An exposed hydrophobic surface with charges at its rim poses a double problem: a binder must cover the nonpolar side chains while finding partners for the polar groups it takes away from water. Our target, a copper amine oxidase N-terminal domain-containing protein from Kyrpidia, presents such a site, with leucines, valines and aromatic rings spread over helix, strand and loop, and arginines nearby.

Target sequence: MFTAGRAAYRLNGVSIAMDVAPYIRDGRMMVPLRYAAEALGMNGEGIAWDERDQCGALTKGSLSAIFTAGSTRLIARGVAVTMDVAPELVNGRLMLPACWVGLALNGYTYWDESAQEAIITSQW

Starting design, a helical minibinder of 66 residues: SLSEEERREVEYYVDLYEKDEEKFLEELKEMMKEDSGVVNIVFLILGDKIGVDRAQKVMEKFRRLQ

Computed backbone of the complex, before any changes:
Amino acid sequence: MFTAGRAAYRLNGVSIAMDVAPYIRDGRMMVPLRYAAEALGMNGEGIAWDERDQCGALTKGSLSAIFTAGSTRLIARGVAVTMDVAPELVNGRLMLPACWVGLALNGYTYWDESAQEAIITSQW
Amino acid sequence: SLSEEERREVEYYVDLYEKDEEKFLEELKEMMKEDSGVVNIVFLILGDKIGVDRAQKVMEKFRRLQ
């Protein structure tokens, strides 16, 4: 569970510190690539960063998603879709729209506007 | 990358959603049991076509049927 402006998130009841706080941009919760992946049950192996192309790749089994800083293009298994917000680099971290990460990796998200919280889960 | 068969399956389900959402959810439930390899692509394309908020709500309905 991620909270805008808070440099910690909860993963299965455990609070985990982050070096950058999530924030809202264009109505979307922006979360760090690394912690979004961990929230979806990835243990670090499925995370890659390409400095030259400014893109982060998330791989979970046969699922894959490529997010590029400054671009609304999301590429999943060779299929390109257009997101409504572009990923951003903040303090050296790629910040991703949580809802799109959820769609891309067979997770889901929901947003609690009153609490300013987003939940990403891989529970099906 | 998607195989040609997977691409045809994705197109089928996206089209089915537009025609009959209830049938889409029922058939996708059976697809999820056997092979979930195209389900995320279907929802990503819906996110592009109808917006991510509406696609998330459809995905929430789908999860409740599991």

Every structure and binding effect described here is computed, and none is measured. Each design is made by editing the incumbent, the best design so far, and is compared with it.

## Design 1: positions 41, 53 and 62

I to F at position 41, D to I at 53 and F to K at 62 are evaluated together, and the predicted effect on binding is strongly unfavorable. In the incumbent, I41 of helix 3 rests on target A76, R77 and V79. From helix 4, D53 forms a salt bridge with target R28, and F62 lies against target W124. The variant has no reliable bound pose. Added bulk, a lost charge pair or a charge beside tryptophan could each be responsible.

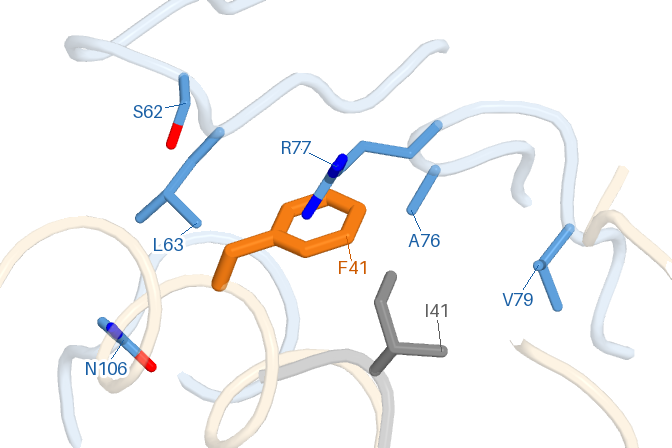
I to F at position 41, laid onto the earlier design's pose near target A76, R77 and V79, with the old side chain gray, the new one orange and target residues blue. In every panel, a dashed line is a polar contact in that particular model; some don't hold up in repeat predictions, and the text doesn't count them.

## Design 2: position 15

D to E at position 15 renders the binder neither more nor less potent in the prediction. This helix 1 position makes no lasting contact with the target as either acid, so an extra methylene probably changes little. The starting design remains the incumbent.

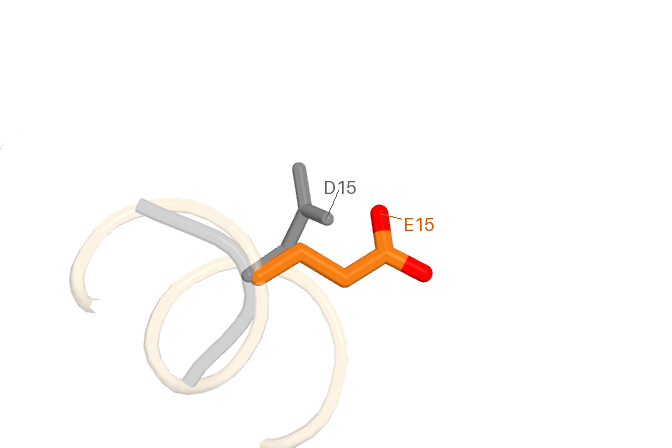
D to E at position 15, with no target residue close enough to draw.

## Design 3: position 5

The computed effect of E to K at position 5 is neutral. Neither side chain holds onto the target from this spot in helix 1, which may explain why a charge reversal is tolerated. Elsewhere, binder N40 gains a hydrogen bond to the backbone of target L103, while binder G37 loses one to target R77. The edit is not kept.

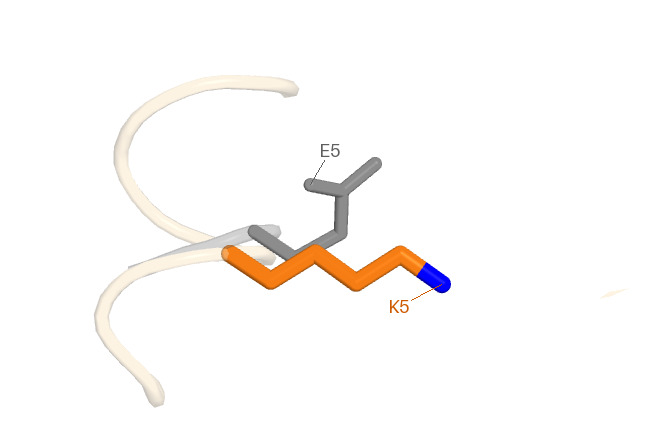
E to K at position 5, with no target residue within drawing range.

## Design 4: positions 6, 41 and 56

According to the structural model, E to P at position 6, I to Y at 41 and Q to M at 56 greatly decrease binding. Proline gives up the salt bridge from binder E6 to target R77, and binder L2 and G37 also lose their hold on that arginine. Y41 hydrogen-bonds to the R77 backbone but leaves target A76 and V79. M56 touches target C99 and T109 without the hydrogen bonds glutamine makes there. Disruption around R77 is a plausible cause, though no edit is isolated.

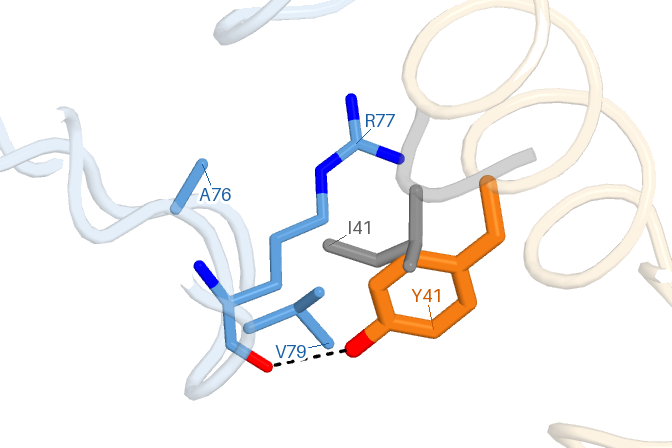
I to Y at position 41, beside target A76, R77 and V79.

## Design 5: positions 1, 60 and 63

For S to Q at position 1, E to L at 60 and R to L at 63, the predicted call is favorable. At the N-terminus, Q1 leans on target R77, which serine only grazes. In helix 4, L60 settles against target Y108, which glutamate hardly reaches. Binder L63 keeps the arginine's contact with target W124 and exchanges Y108 for Q123.

Other binder residues adjust: V39 meets target W124, N40 hydrogen-bonds to N106, and Q56 meets Y108. Binder F62 leaves W124, and the hydrogen bonds from G37 to R77 and from Q56 to C99 disappear. Leucines may cover the aromatic rings at a lower desolvation cost than charged residues do, but the credit belongs to the set. This design becomes the incumbent.

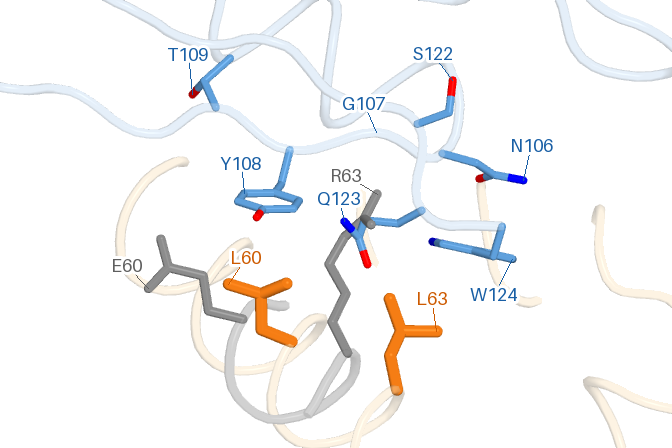
R to L at position 63 and E to L at 60, near target Y108, Q123 and W124.

## Design 6: positions 32, 37 and 53

M to G at position 32, G to E at 37 and D to S at 53 render the binder much less potent in the prediction. No dependable pose emerges, so we reason from the incumbent. Glycine removes the helix 2 side chain that covers target W124, glutamate adds bulk where G37 skims target R77, and serine cannot form a salt bridge with target R28. Any of these could contribute.

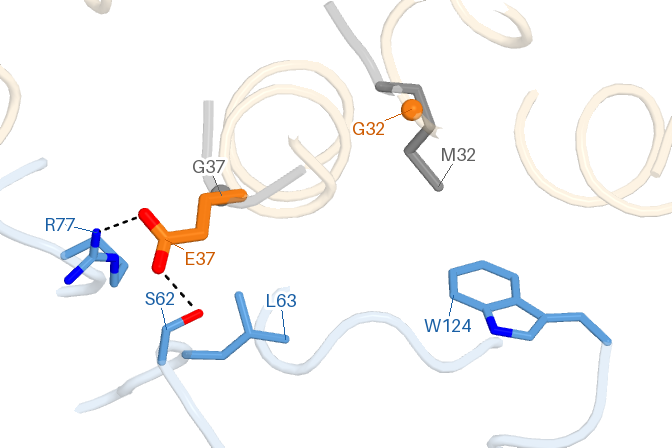
G to E at position 37 and M to G at 32, with target S62, L63, R77 and W124.

## Design 7: position 53

The modelled effect of D to E at position 53 is strongly negative. Glutamate keeps the salt bridge with target R28 and also lies against it. Binder N40 gains a hydrogen bond to the target L103 backbone, while binder L44 loses touch with target L74. These contacts do not readily explain so large a drop. Perhaps the longer acid shifts the helices; conserving charge is evidently not enough here.

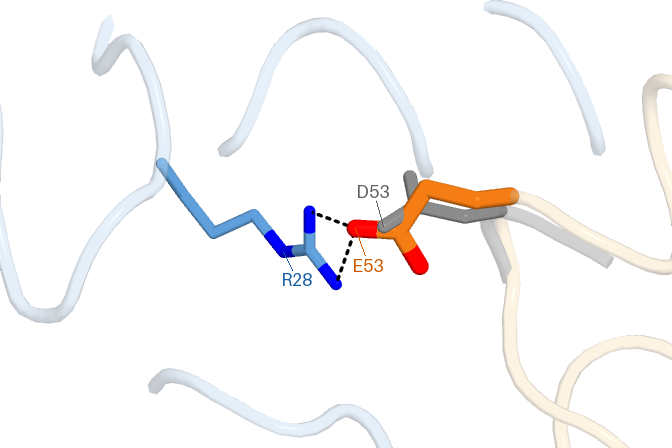
D to E at position 53, facing target R28.

## Design 8: positions 41, 44 and 47

In the structural model, I to T at position 41, L to W at 44 and G to I at 47 sharply decrease binding. All lie in helix 3. The incumbent's L44 nests among target L74, V81, W100, L103 and A104, with I41 on target A76 and V79, and G47 just brushing W100 and L103. The variant cannot be placed with confidence. Larger side chains at 44 and 47 may crowd this surface, while threonine covers less of it.

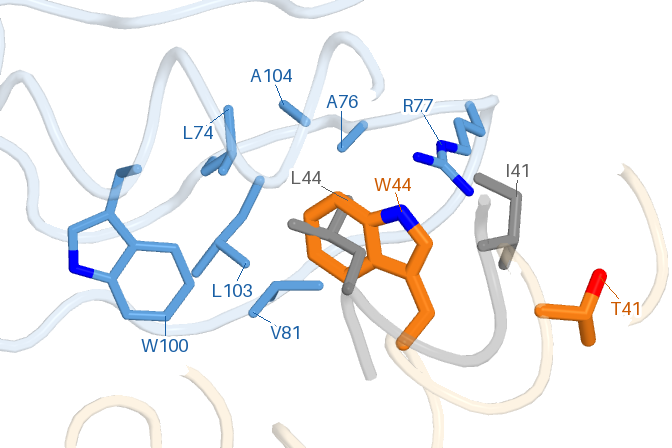
L to W at position 44 and I to T at 41, among target L74, A76, V81, W100, L103 and A104.

## Design 9: position 1

Q to S at position 1 is evaluated alone, and the predicted call is favorable. Glutamine lies against target R77, whereas the restored serine scarcely reaches it. Less contact does better, for reasons the contacts leave unclear. The reversion suggests that the gain in design 5 comes from one or both leucines. With S1, L60 and L63, this design is the new incumbent.

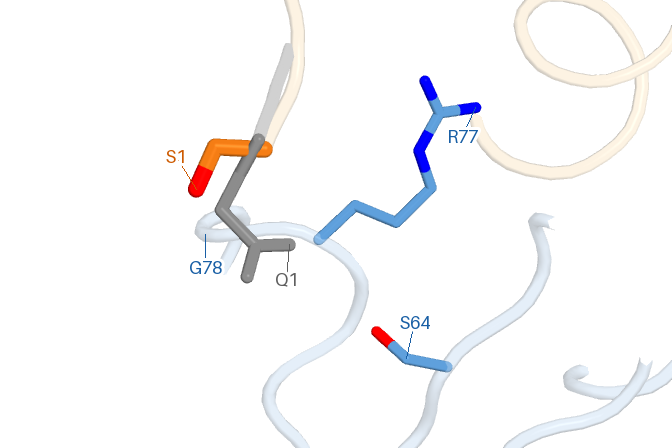
Q to S at position 1, near target R77 and G78.

## Design 10: position 48

D to S at position 48 renders the binder more potent in the prediction. From helix 3, aspartate presses on target V81 and T82 and hydrogen-bonds to the T82 backbone. Serine keeps the hydrogen bond without the packing, and binder N40 eases away from target N106. A neutral hydroxyl plausibly does the same polar job without holding a charge beside a valine. S48 is carried into the incumbent.

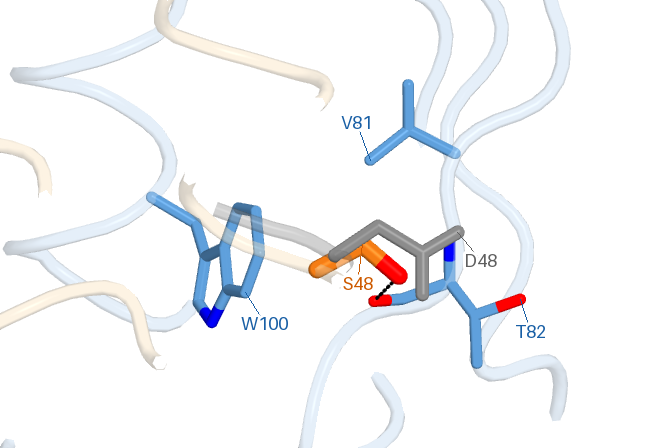
D to S at position 48, beside target V81, T82 and W100.

## Design 11: positions 1, 56 and 59

The computed effect of S to D at position 1, Q to M at 56 and M to L at 59 is strongly negative. D1 gains contact with target R77 and a hydrogen bond to the G78 backbone. M56 touches target L103 and Y108 but loses glutamine's hydrogen bond to the T109 backbone. L59 keeps target W124 and lets go of Y108, and binder V52 leaves target L103. The losses along helix 4 may matter, but we cannot separate them from the terminal edit.

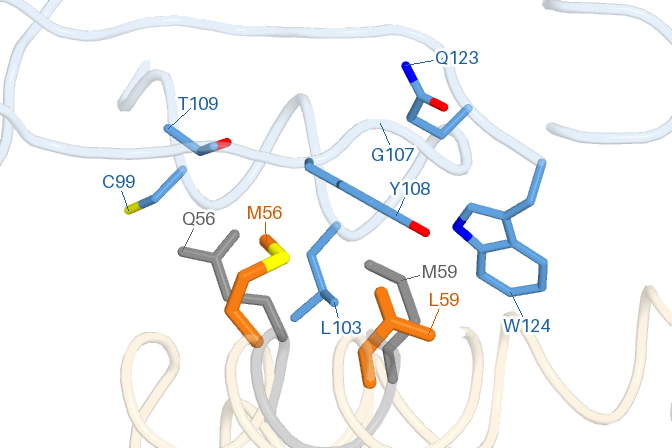
Q to M at position 56 and M to L at 59, near target L103, Y108, T109 and W124.

## Design 12: position 44

According to the structural model, L to I at position 44 leaves binding essentially unaffected. Isoleucine retains target V81 and A104 but loses L74, W100 and L103, while binder I41 picks up target R77. An aliphatic side chain of equal volume seems acceptable even with fewer neighbors. The incumbent keeps leucine.

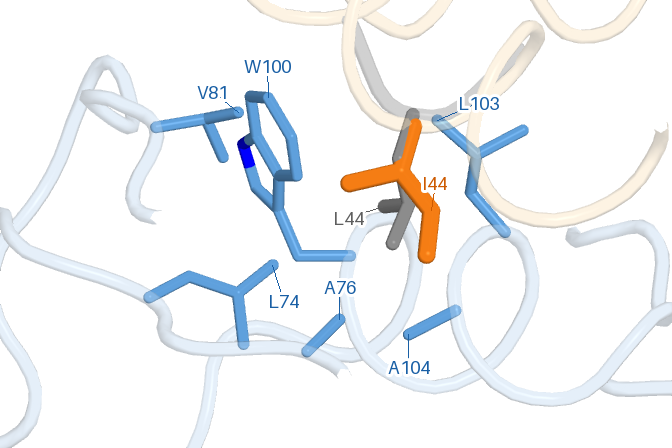
L to I at position 44, among target L74, V81, W100, L103 and A104.

## Design 13: position 6

For E to R at position 6, the predicted call is strongly unfavorable. The salt bridge with target R77 vanishes, and the new arginine finds no stable partner. Binder L2 also stops packing against R77, and L44 loses target L74. Since proline removes the same bridge in design 4, the missing acid is a likely cause, with charge repulsion perhaps adding to it here. Compare position 5, where reversal is tolerated in a residue with no target partner.

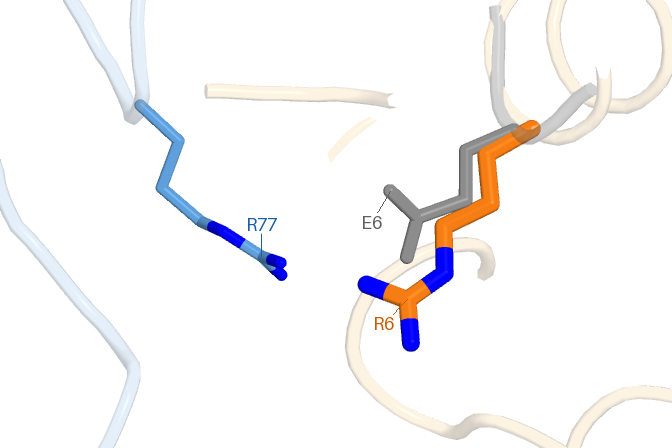
E to R at position 6, near target R77.

## Design 14: position 1

S to Y at position 1 renders the binder far less potent in the prediction. Serine only skims target R77 and G78, while tyrosine rests on G78. That contact does not account for the drop. Together with the glutamine result, however, it suggests that a small residue suits this terminus.

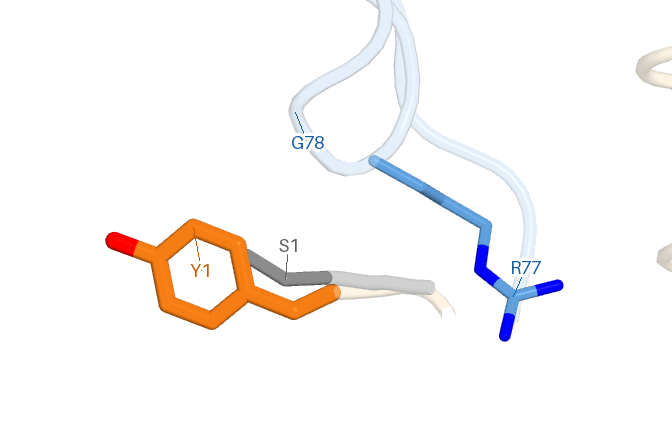
S to Y at position 1, beside target R77 and G78.

## Design 15: position 44

The modelled effect of L to F at position 44 is strongly negative. Leucine fits among target L74, V81, W100, L103 and A104, but phenylalanine yields no trustworthy pose. With isoleucine tolerated and the tryptophan-containing design also faring badly, we infer that this hollow lacks room for an aromatic ring.

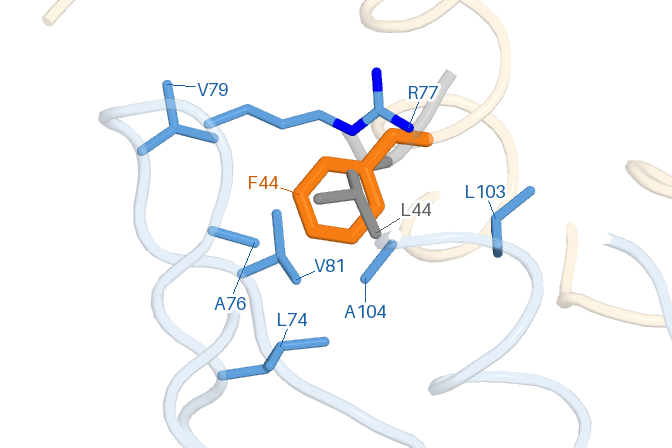
L to F at position 44, surrounded by target L74, V81, L103 and A104.

## Design 16: positions 48, 57 and 59

In the structural model, S to R at position 48, K to R at 57 and M to Q at 59 greatly decrease binding. R48 loses the hydrogen bond to target T82 and only brushes its surroundings. R57 lacks even lysine's faint contact with target Y108, and Q59 trades target Y108 and W124 for L103. Binder V39, I41 and Q56 lose target W124, V79 and Y108 respectively. New contacts with target C99, L103 and N106 apparently do not compensate, and no single edit can be blamed.

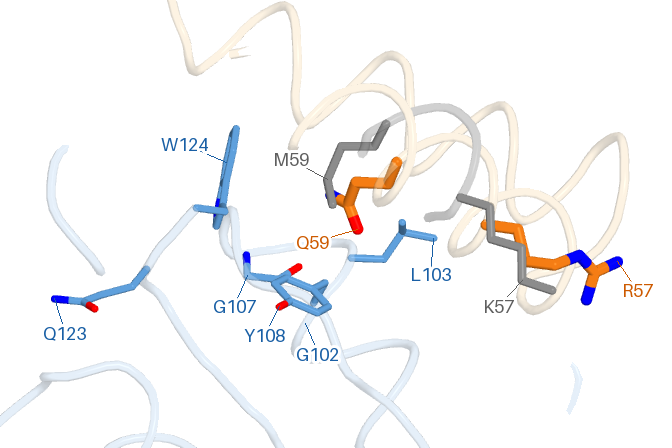
M to Q at position 59 and K to R at 57, near target L103, Y108 and W124.

## What this target wants

The best design overall is design 10, carrying D to S at position 48, E to L at 60 and R to L at 63. It is predicted to bind far better than the start, through a confidently modelled interface.

Final sequence: SLSEEERREVEYYVDLYEKDEEKFLEELKEMMKEDSGVVNIVFLILGSKIGVDRAQKVMLKFLRLQ

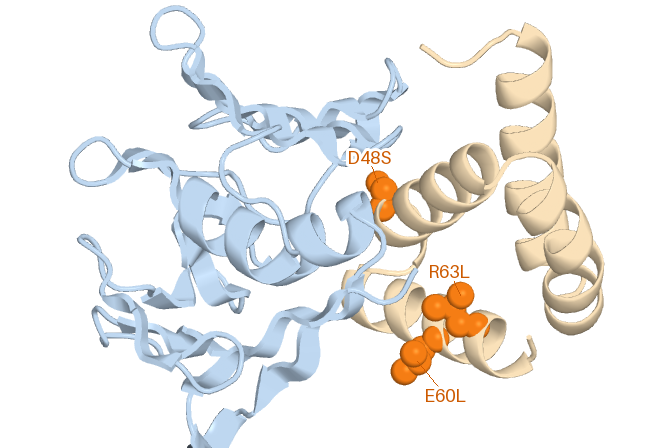
The final complex, with the target pale blue, the binder pale orange and side chains that differ from the start as orange spheres.

The predictions favor an aliphatic center on helix 3. Binder position 44 takes leucine or isoleucine, with I41 and I45 alongside on target V79 and V52 reaching from helix 4 to target C99, W100 and L103. They also favor nonpolar cover for target Y108 and W124, supplied by binder M32, V39, M59, L60 and L63, although these are never edited singly.

Around this surface, the favored polar groups are specific: binder E6 for target R77, aspartate at 53 for target R28, and a small, neutral serine at 48 for the T82 backbone. Binder L2, N40 and Q56 add hydrogen bonds to the target backbone at R77, A104 and T109.

The predictions argue against an aromatic ring at binder position 44, a positive charge at 6, a longer acid at 53 and a large side chain at 1. Replacing I41, Q56 or M59 also looks risky, though that evidence comes only from combined edits.